# Side-chain changes in a minibinder against a Hyloidea CARD protein

The target is a CARD domain-containing protein from Hyloidea, and the sequence may represent a single domain of it.

Target sequence: MGNKARGELKGFRLQLVERCSEPLIKGLIDELIDEKILSDAEMETIIQGNALRADKCRLLIDIVIGKGDKSCNKLLQKIREKDPALSEDLGITDNPKNNNNSTLDLIGSSEPQSFFMA

Starting minibinder: PYYYYYRYRRRRVARYYQYYRENVAPEDDEAWDRFIQTFLRVLEAMEQAEQQGGEGEEEVEELEEELLRLLLQ

Computed backbone of the complex, before any changes:
């Protein structure tokens, strides 16, 4: 029960790192500070400690995972709210019954360079 | 005066995290959990020491050393 969202977030980690934009990352951080899940020090570490967008996303996700299942569920909820198109593409839904394997089947089509689809 | 000192140290700790992520197998959940919990404790201790004018720095140093030990395993 208490690890469901944590496991789901771990499953989406790679695709989130590849797909989350810097504006989305900053917006998610703001929301999590408002929810008192992240501190200002943690925000500064994510933003100022990492030059690359992907590294910011990695640390954000890993911190939230370290804070527990409730925090992971909140992050997934905020992703669905702030970027519904990304959530649909990755299969991040309120109903987890069908998202475990379908995303892996589409990894090639979800990669950042669409010309690979030829 | 303490803000810039602890900001510098938080950046250094973020570099430890980046190195750890590059050198630890992704499927070793227990190692990741230990590292992340220690990492979060370092950040919390630094925030406390910053608020208290450097009081508690000994705990920050001990936690950062533990983080480095985990990194070097």
């Amino acid at each position: 029960m208490g690890n469901k969202a944590r496991g789901e977030l771990k499953g989406f980690r790679l695709q989130l790192v590849e797909r989350c934009s810097e504006p989305l990352i900053k917006g998610l951080i703001d929301e999590l500070i408002d929810e008192k899940i992240l501190s200002d020090a943690e925000m500064e570490t994510i933003i100022q400690g990492n030059a690359l967008r992907a590294d910011k996303c990695r640390l954000l996700i890993d911190i939230v995972i370290g804070k527990g299942d409730k925090s992971c569920n909140k992050l997934l909820q905020k992703i669905r709210e702030k970027d519904p198109a990304l959530s649909e593409d990755l299969g991040i839904t309120d109903n987890p019954k069908n998202n475990n394997n379908s995303t892996l089947d589409l990894i090639g089509s979800s990669e950042p360079q669409s010309f690979f689809m030829a | 005066p303490y803000y810039y000192y602890y900001r510098y140290r938080r950046r250094r700790v973020a570099r430890y995290y980046q190195y750890y992520r590059e050198n630890v197998a992704p499927e070793d959940d227990e190692a990741w959990d230990r590292f992340i919990q220690t990492f979060l404790r370092v950040l919390e201790a630094m925030e406390q020491a910053e608020q208290q004018g450097g009081e508690g720095e000994e705990e920050v140093e001990e936690l950062e050393e533990e983080l480095l030990r985990l990194l070097l395993q």

All structures and binding effects described here, however plausible, were computed rather than measured.

## 1. D29S

The binder's Asp29, in helix 2, formed a salt bridge with target Lys10. With D29S, predicted affinity was essentially unchanged, so the starting design remained the current lead. Serine made no lasting contact, but binder Glu27 paired with target Arg13 and binder Asp28 settled against target Lys10, which may have compensated.

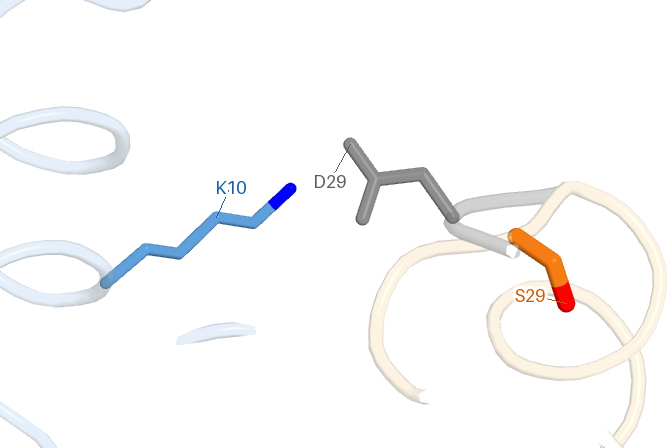
D29S near target Lys10, with the old side chain in gray, the new one in orange and target residues in blue. Dashes in these pictures mark polar contacts in a single prediction; the discussion ignores those that don't recur across predictions.

## 2. R11T

R11T shortened a helix 1 residue that had rested against target Gln48. The candidate performed about as well as the current lead in silico and was not kept. Threonine only grazed target Gln48 and Gly49, suggesting that the arginine had contributed little.

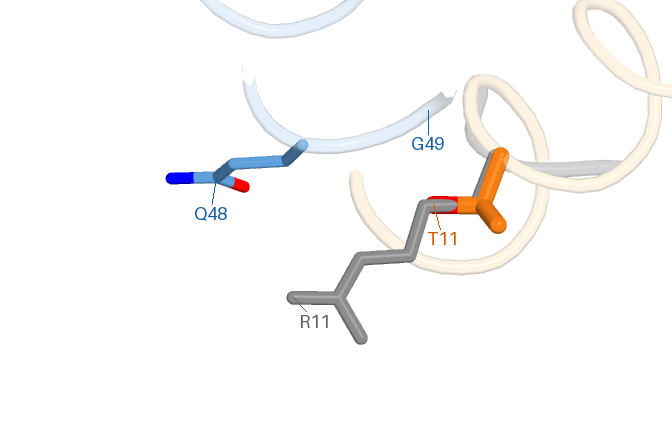
R11T beside target Gln48 and Gly49.

## 3. Y17K

Binder Tyr17, in helix 1, lay against target Leu59 and Asp62 and hydrogen-bonded to Asp62 and the Arg58 backbone. Y17K was predicted to bind far worse. The candidate could not be placed reliably on the target. Although lysine might pair with an aspartate, it probably could not replace a rigid ring that supplied both nonpolar surface and a well-positioned hydroxyl.

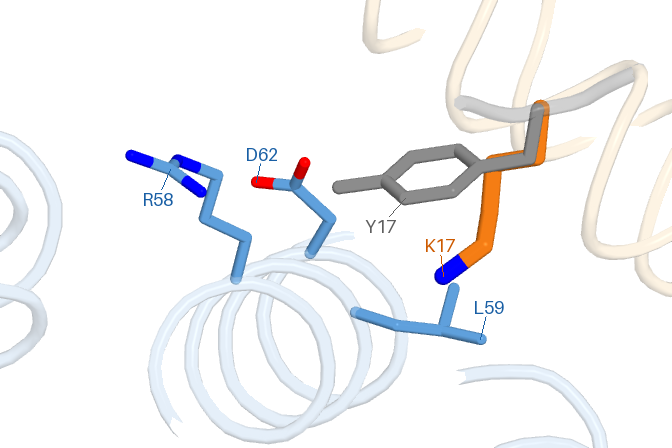
Y17K laid onto the earlier design's pose, with target Arg58, Leu59 and Asp62.

## 4. W32N

W32N replaced a helix 2 tryptophan that only brushed target Asp62. The modelled interface deteriorated. Asparagine held no persistent contact, and binder Tyr17 lost its hydrogen bond to the target's Arg58 backbone, though that bond had also disappeared without penalty in candidate 1. The tryptophan may have supported the binder's own fold.

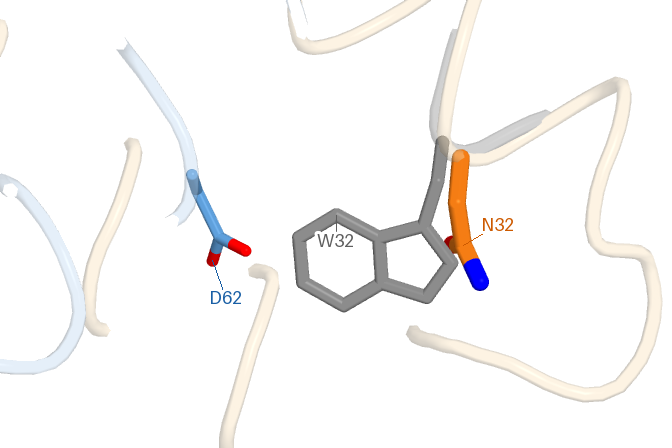
W32N near target Asp62.

## 5. E47R

Binder Glu47, in helix 2, sat against target Ala41. The E47R candidate outperformed the starting design in silico and became the current lead. Arginine kept the same contact, while binder Tyr3 lost its hold on target Glu44. The contacts did not explain the gain, but a positive charge plausibly suited the acidic stretch of target Asp40, Glu42 and Glu44.

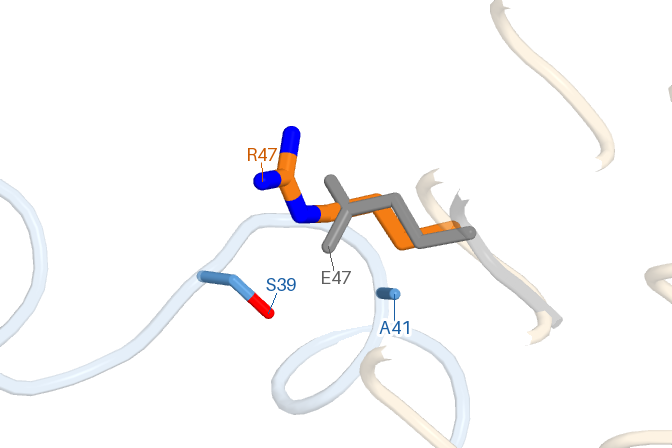
E47R beside target Ser39 and Ala41.

## 6. R10F and Q18Y

R10F and Q18Y both altered helix 1. Binder Arg10 had touched target Ala41 and formed a salt bridge with Glu44, while binder Gln18 skimmed target Asn50 and Asp55 in the current lead. Predicted affinity decreased sharply.

Phenylalanine lay against target Ala41 and Glu44 without the salt bridge. Tyrosine pressed against target Asn50 and Asp55 and hydrogen-bonded to the Asp55 backbone. New contacts thus did not guarantee a better prediction, and neither change could be blamed individually.

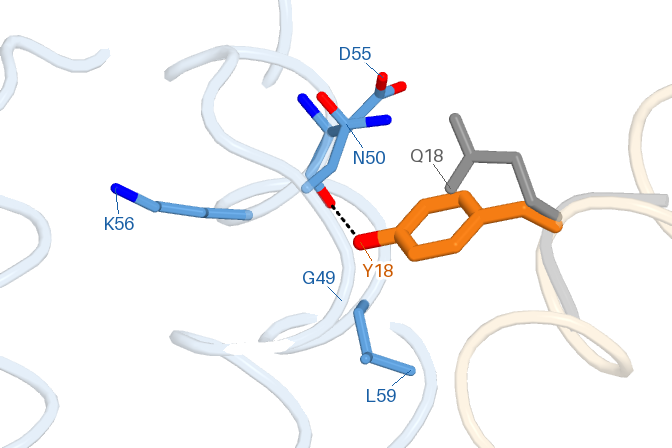
Q18Y among target Gly49, Asn50, Asp55, Lys56 and Leu59.

## 7. R10K

R10K exchanged the binder arginine that met target Ala41 and Glu44 for another basic residue. The modelled interface neither improved nor deteriorated appreciably, and the current lead stayed. Lysine preserved both the Ala41 contact and the Glu44 salt bridge, as might be expected of a long, positively charged side chain.

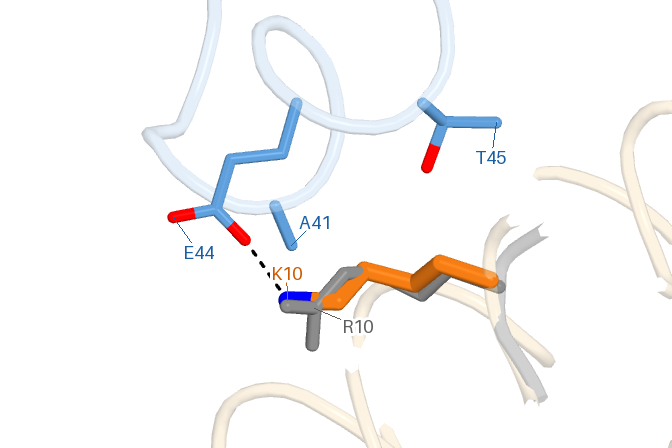
R10K with target Ala41, Glu44 and Thr45.

## 8. R10M and L43Y

R10M removed the binder's charged partner for target Glu44, and L43Y enlarged a helix 2 leucine that lay against target Glu42 and Thr45. This candidate underperformed badly in silico. No dependable binding arrangement emerged. Tyrosine may have crowded the leucine's site, but its effect could not be separated from the methionine's.

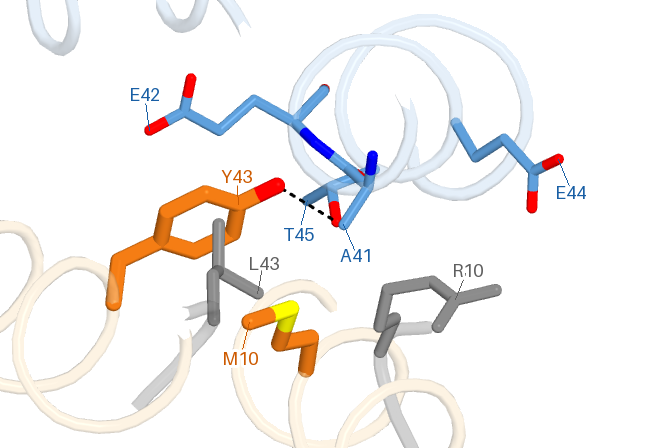
L43Y and R10M with target Ala41, Glu42, Glu44 and Thr45.

## 9. L40W

Binder Leu40, in helix 2, nestled against target Ile63, Gly66 and Lys67. With L40W, predicted affinity fell steeply. The binder's placement became uncertain. Tryptophan is also hydrophobic, so the likely problem was its bulk at a spot where the two chains approached closely.

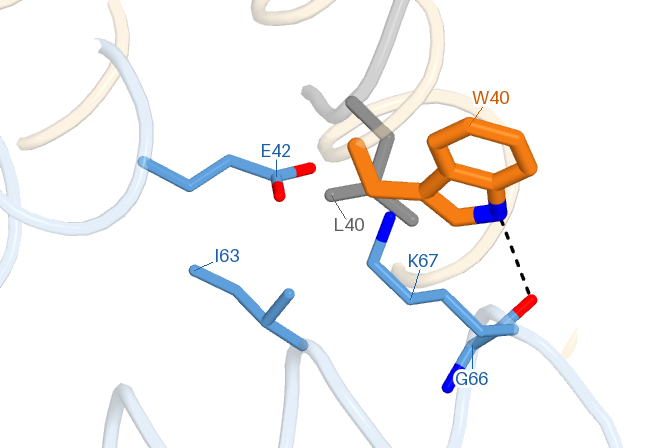
L40W with target Glu42, Ile63, Gly66 and Lys67.

## 10. A14N and L40E

A14N enlarged a helix 1 alanine that touched target Gly49, while L40E put an acid in place of the leucine facing target Ile63, Gly66 and Lys67. The pair was predicted to bind much worse. The modelling settled on no convincing complex. Asparagine may have been too large, burying glutamate against Ile63 may have been costly, or both.

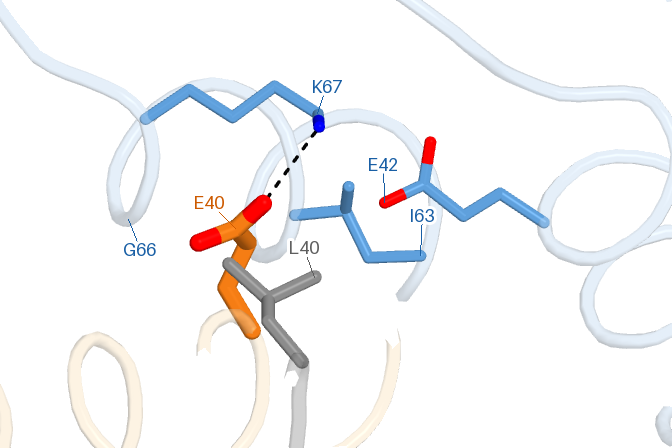
L40E with target Glu42, Ile63, Gly66 and Lys67.

## 11. R10Y

R10Y put an aromatic ring where binder Arg10 had met target Ala41 and paired with Glu44. Predicted affinity held roughly steady, and the change was not carried forward. Tyrosine touched both residues without a salt bridge, so that charge pair appeared dispensable. This cast suspicion on Q18Y and L43Y in candidates 6 and 8, although phenylalanine and methionine were never tried alone at position 10.

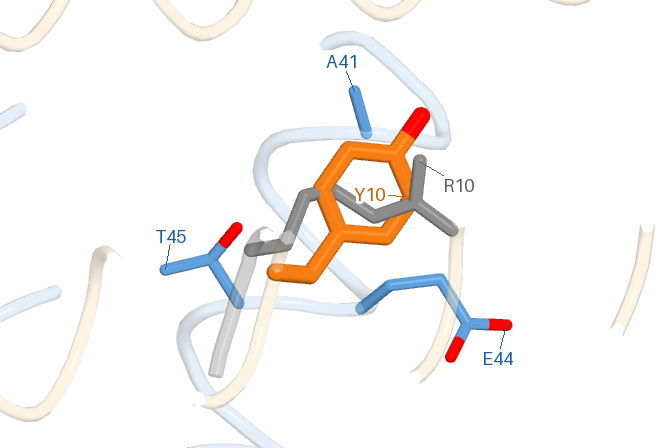
R10Y with target Ala41, Glu44 and Thr45.

## 12. R21W

Binder Arg21, in helix 1, leaned on target Arg58, close to the like charges of that residue and target Arg13. The R21W candidate underperformed the current lead in silico. Tryptophan lay against both arginines, and binder Tyr17 lost its bond to the Arg58 backbone. Removing apparent repulsion was not enough, perhaps because Arg21 could also reach nearby acids, as it had with target Asp62 in the starting design.

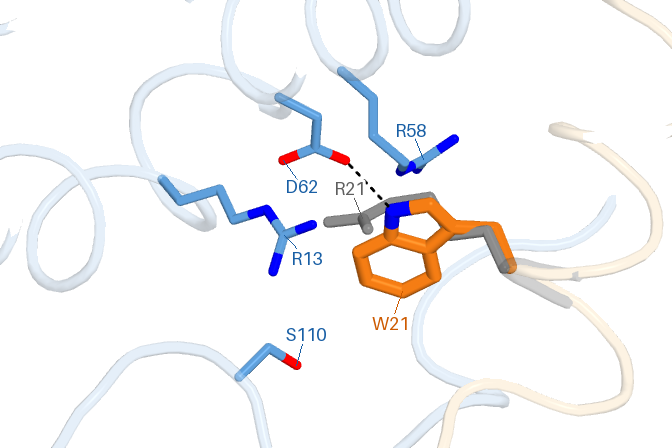
R21W with target Arg13, Arg58, Asp62 and Ser110, the old binder laid onto the new pose.

## 13. Y3R

Y3R changed a residue near the start of helix 1 that, in the current lead, lightly touched target Glu44 and Gln48. The candidate was predicted to bind about equally well and was set aside. The new arginine found no stable partner, although binder Arg7 gained a salt bridge with target Glu44. Position 3 seemed peripheral.

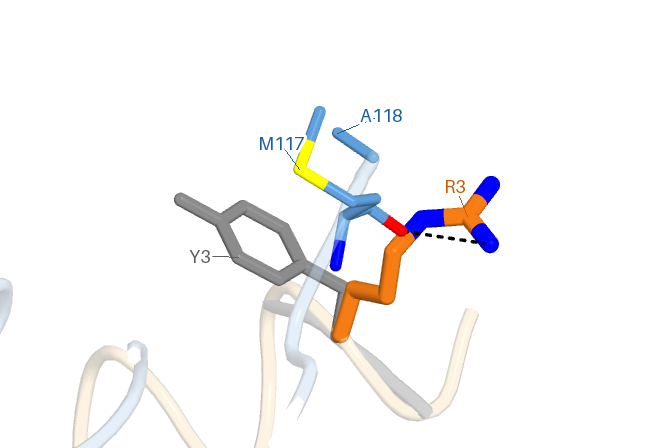
Y3R with target Met117 and Ala118, the old binder laid onto the new pose.

## 14. D29E

D29E lengthened the binder acid that paired with target Lys10. The modelled interface improved, and this candidate, which also carried E47R, became the current lead. Glutamate kept the salt bridge and added no new contact. Since serine had been tolerated here, the bridge with aspartate may have been worth little, with glutamate's extra reach allowing a better one.

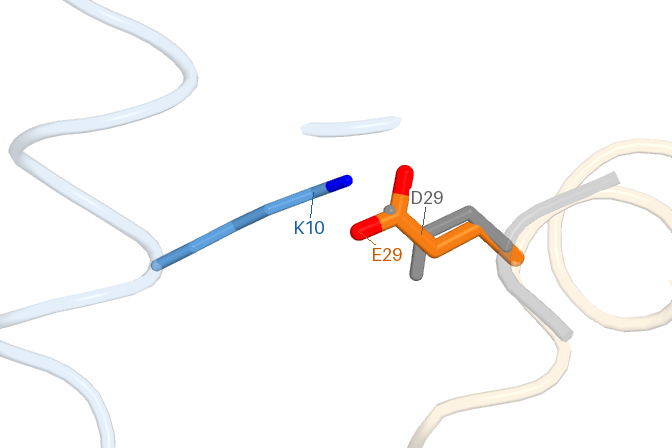
D29E beside target Lys10.

## 15. Q37H and L40N

Q37H and L40N both altered helix 2, where binder Gln37 had hydrogen-bonded to the target's Gly66 backbone and binder Leu40 had covered target Ile63, Gly66 and Lys67. Predicted affinity decreased.

Histidine made only glancing contact with Gly66. Asparagine touched Ile63 and hydrogen-bonded to its backbone but no longer reached Gly66 or Lys67. Either the lost glutamine bond or the reduced nonpolar coverage could have been responsible.

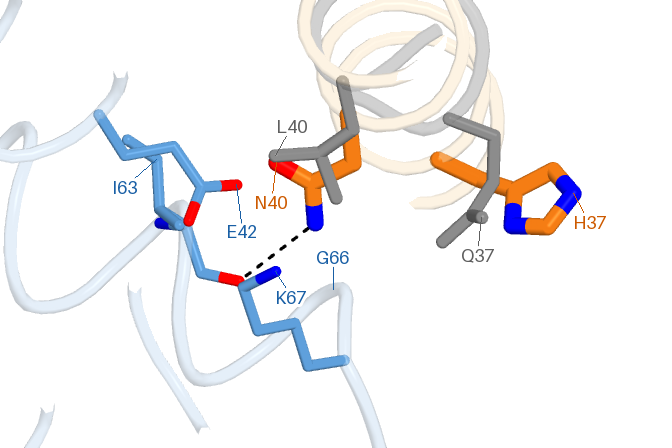
L40N and Q37H with target Glu42, Ile63, Gly66 and Lys67.

## 16. R11F and L40I

R11F replaced a binder arginine that by then only grazed target Gln48 and Gly49, and L40I swapped the leucine facing target Ile63, Gly66 and Lys67 for its isomer. The candidate was predicted to bind better and became the current lead.

Phenylalanine spread across target Thr45, Gln48 and Gly49, while isoleucine retained the leucine's contacts. Binder Tyr3 regained its hydrogen bond to target Glu44, and binder Ala14 and Gln18 lost touch with Gly49. The ring's broader coverage was a plausible source of the gain, but neither change was tested alone.

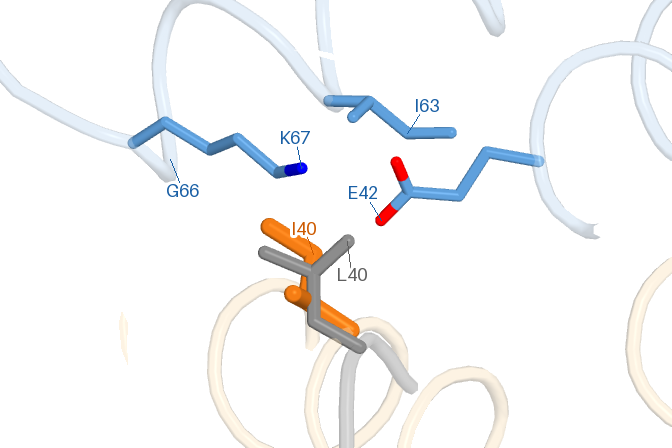
L40I with target Glu42, Ile63, Gly66 and Lys67.

## What this target wants from a binder

The best design overall combined R11F, D29E, L40I and E47R, and was predicted to bind far better than the starting design.

Final minibinder: PYYYYYRYRRFRVARYYQYYRENVAPEDEEAWDRFIQTFIRVLEAMRQAEQQGGEGEEEVEELEEELLRLLLQ

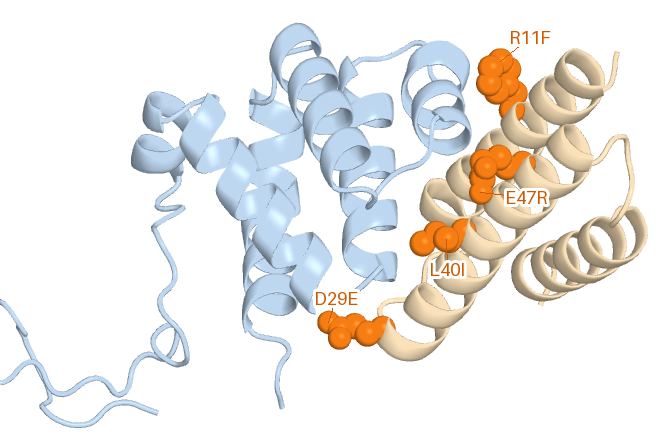
The final complex, with the target in pale blue, the binder in pale orange and side chains that differ from the start as orange spheres.

The predictions favored a largely nonpolar center. Binder Tyr17 covered target Leu59 and hydrogen-bonded to Asp62, while a medium-sized aliphatic residue at binder position 40, leucine or isoleucine, fitted target Ile63, Gly66 and Lys67. Binder Phe39, never varied, joined them against target Leu59 and Ile63. Binder Leu43 and Phe11 covered target Thr45, with the ring extending to Gln48 and Gly49.

Around that center, the predictions favored glutamate at binder position 29, facing target Lys10, and arginine at 47, near the target's acidic stretch. They also supported keeping binder Arg21 and Trp32. Binder position 10 accepted arginine, lysine or tyrosine, and position 3 tolerated arginine.

The changes most clearly disfavored were lysine at binder position 17 and tryptophan at 40. Polar residues at 40, along with A14N, Q18Y, Q37H and L43Y, also warranted caution, though each appeared only in a pair of changes that lowered predicted affinity.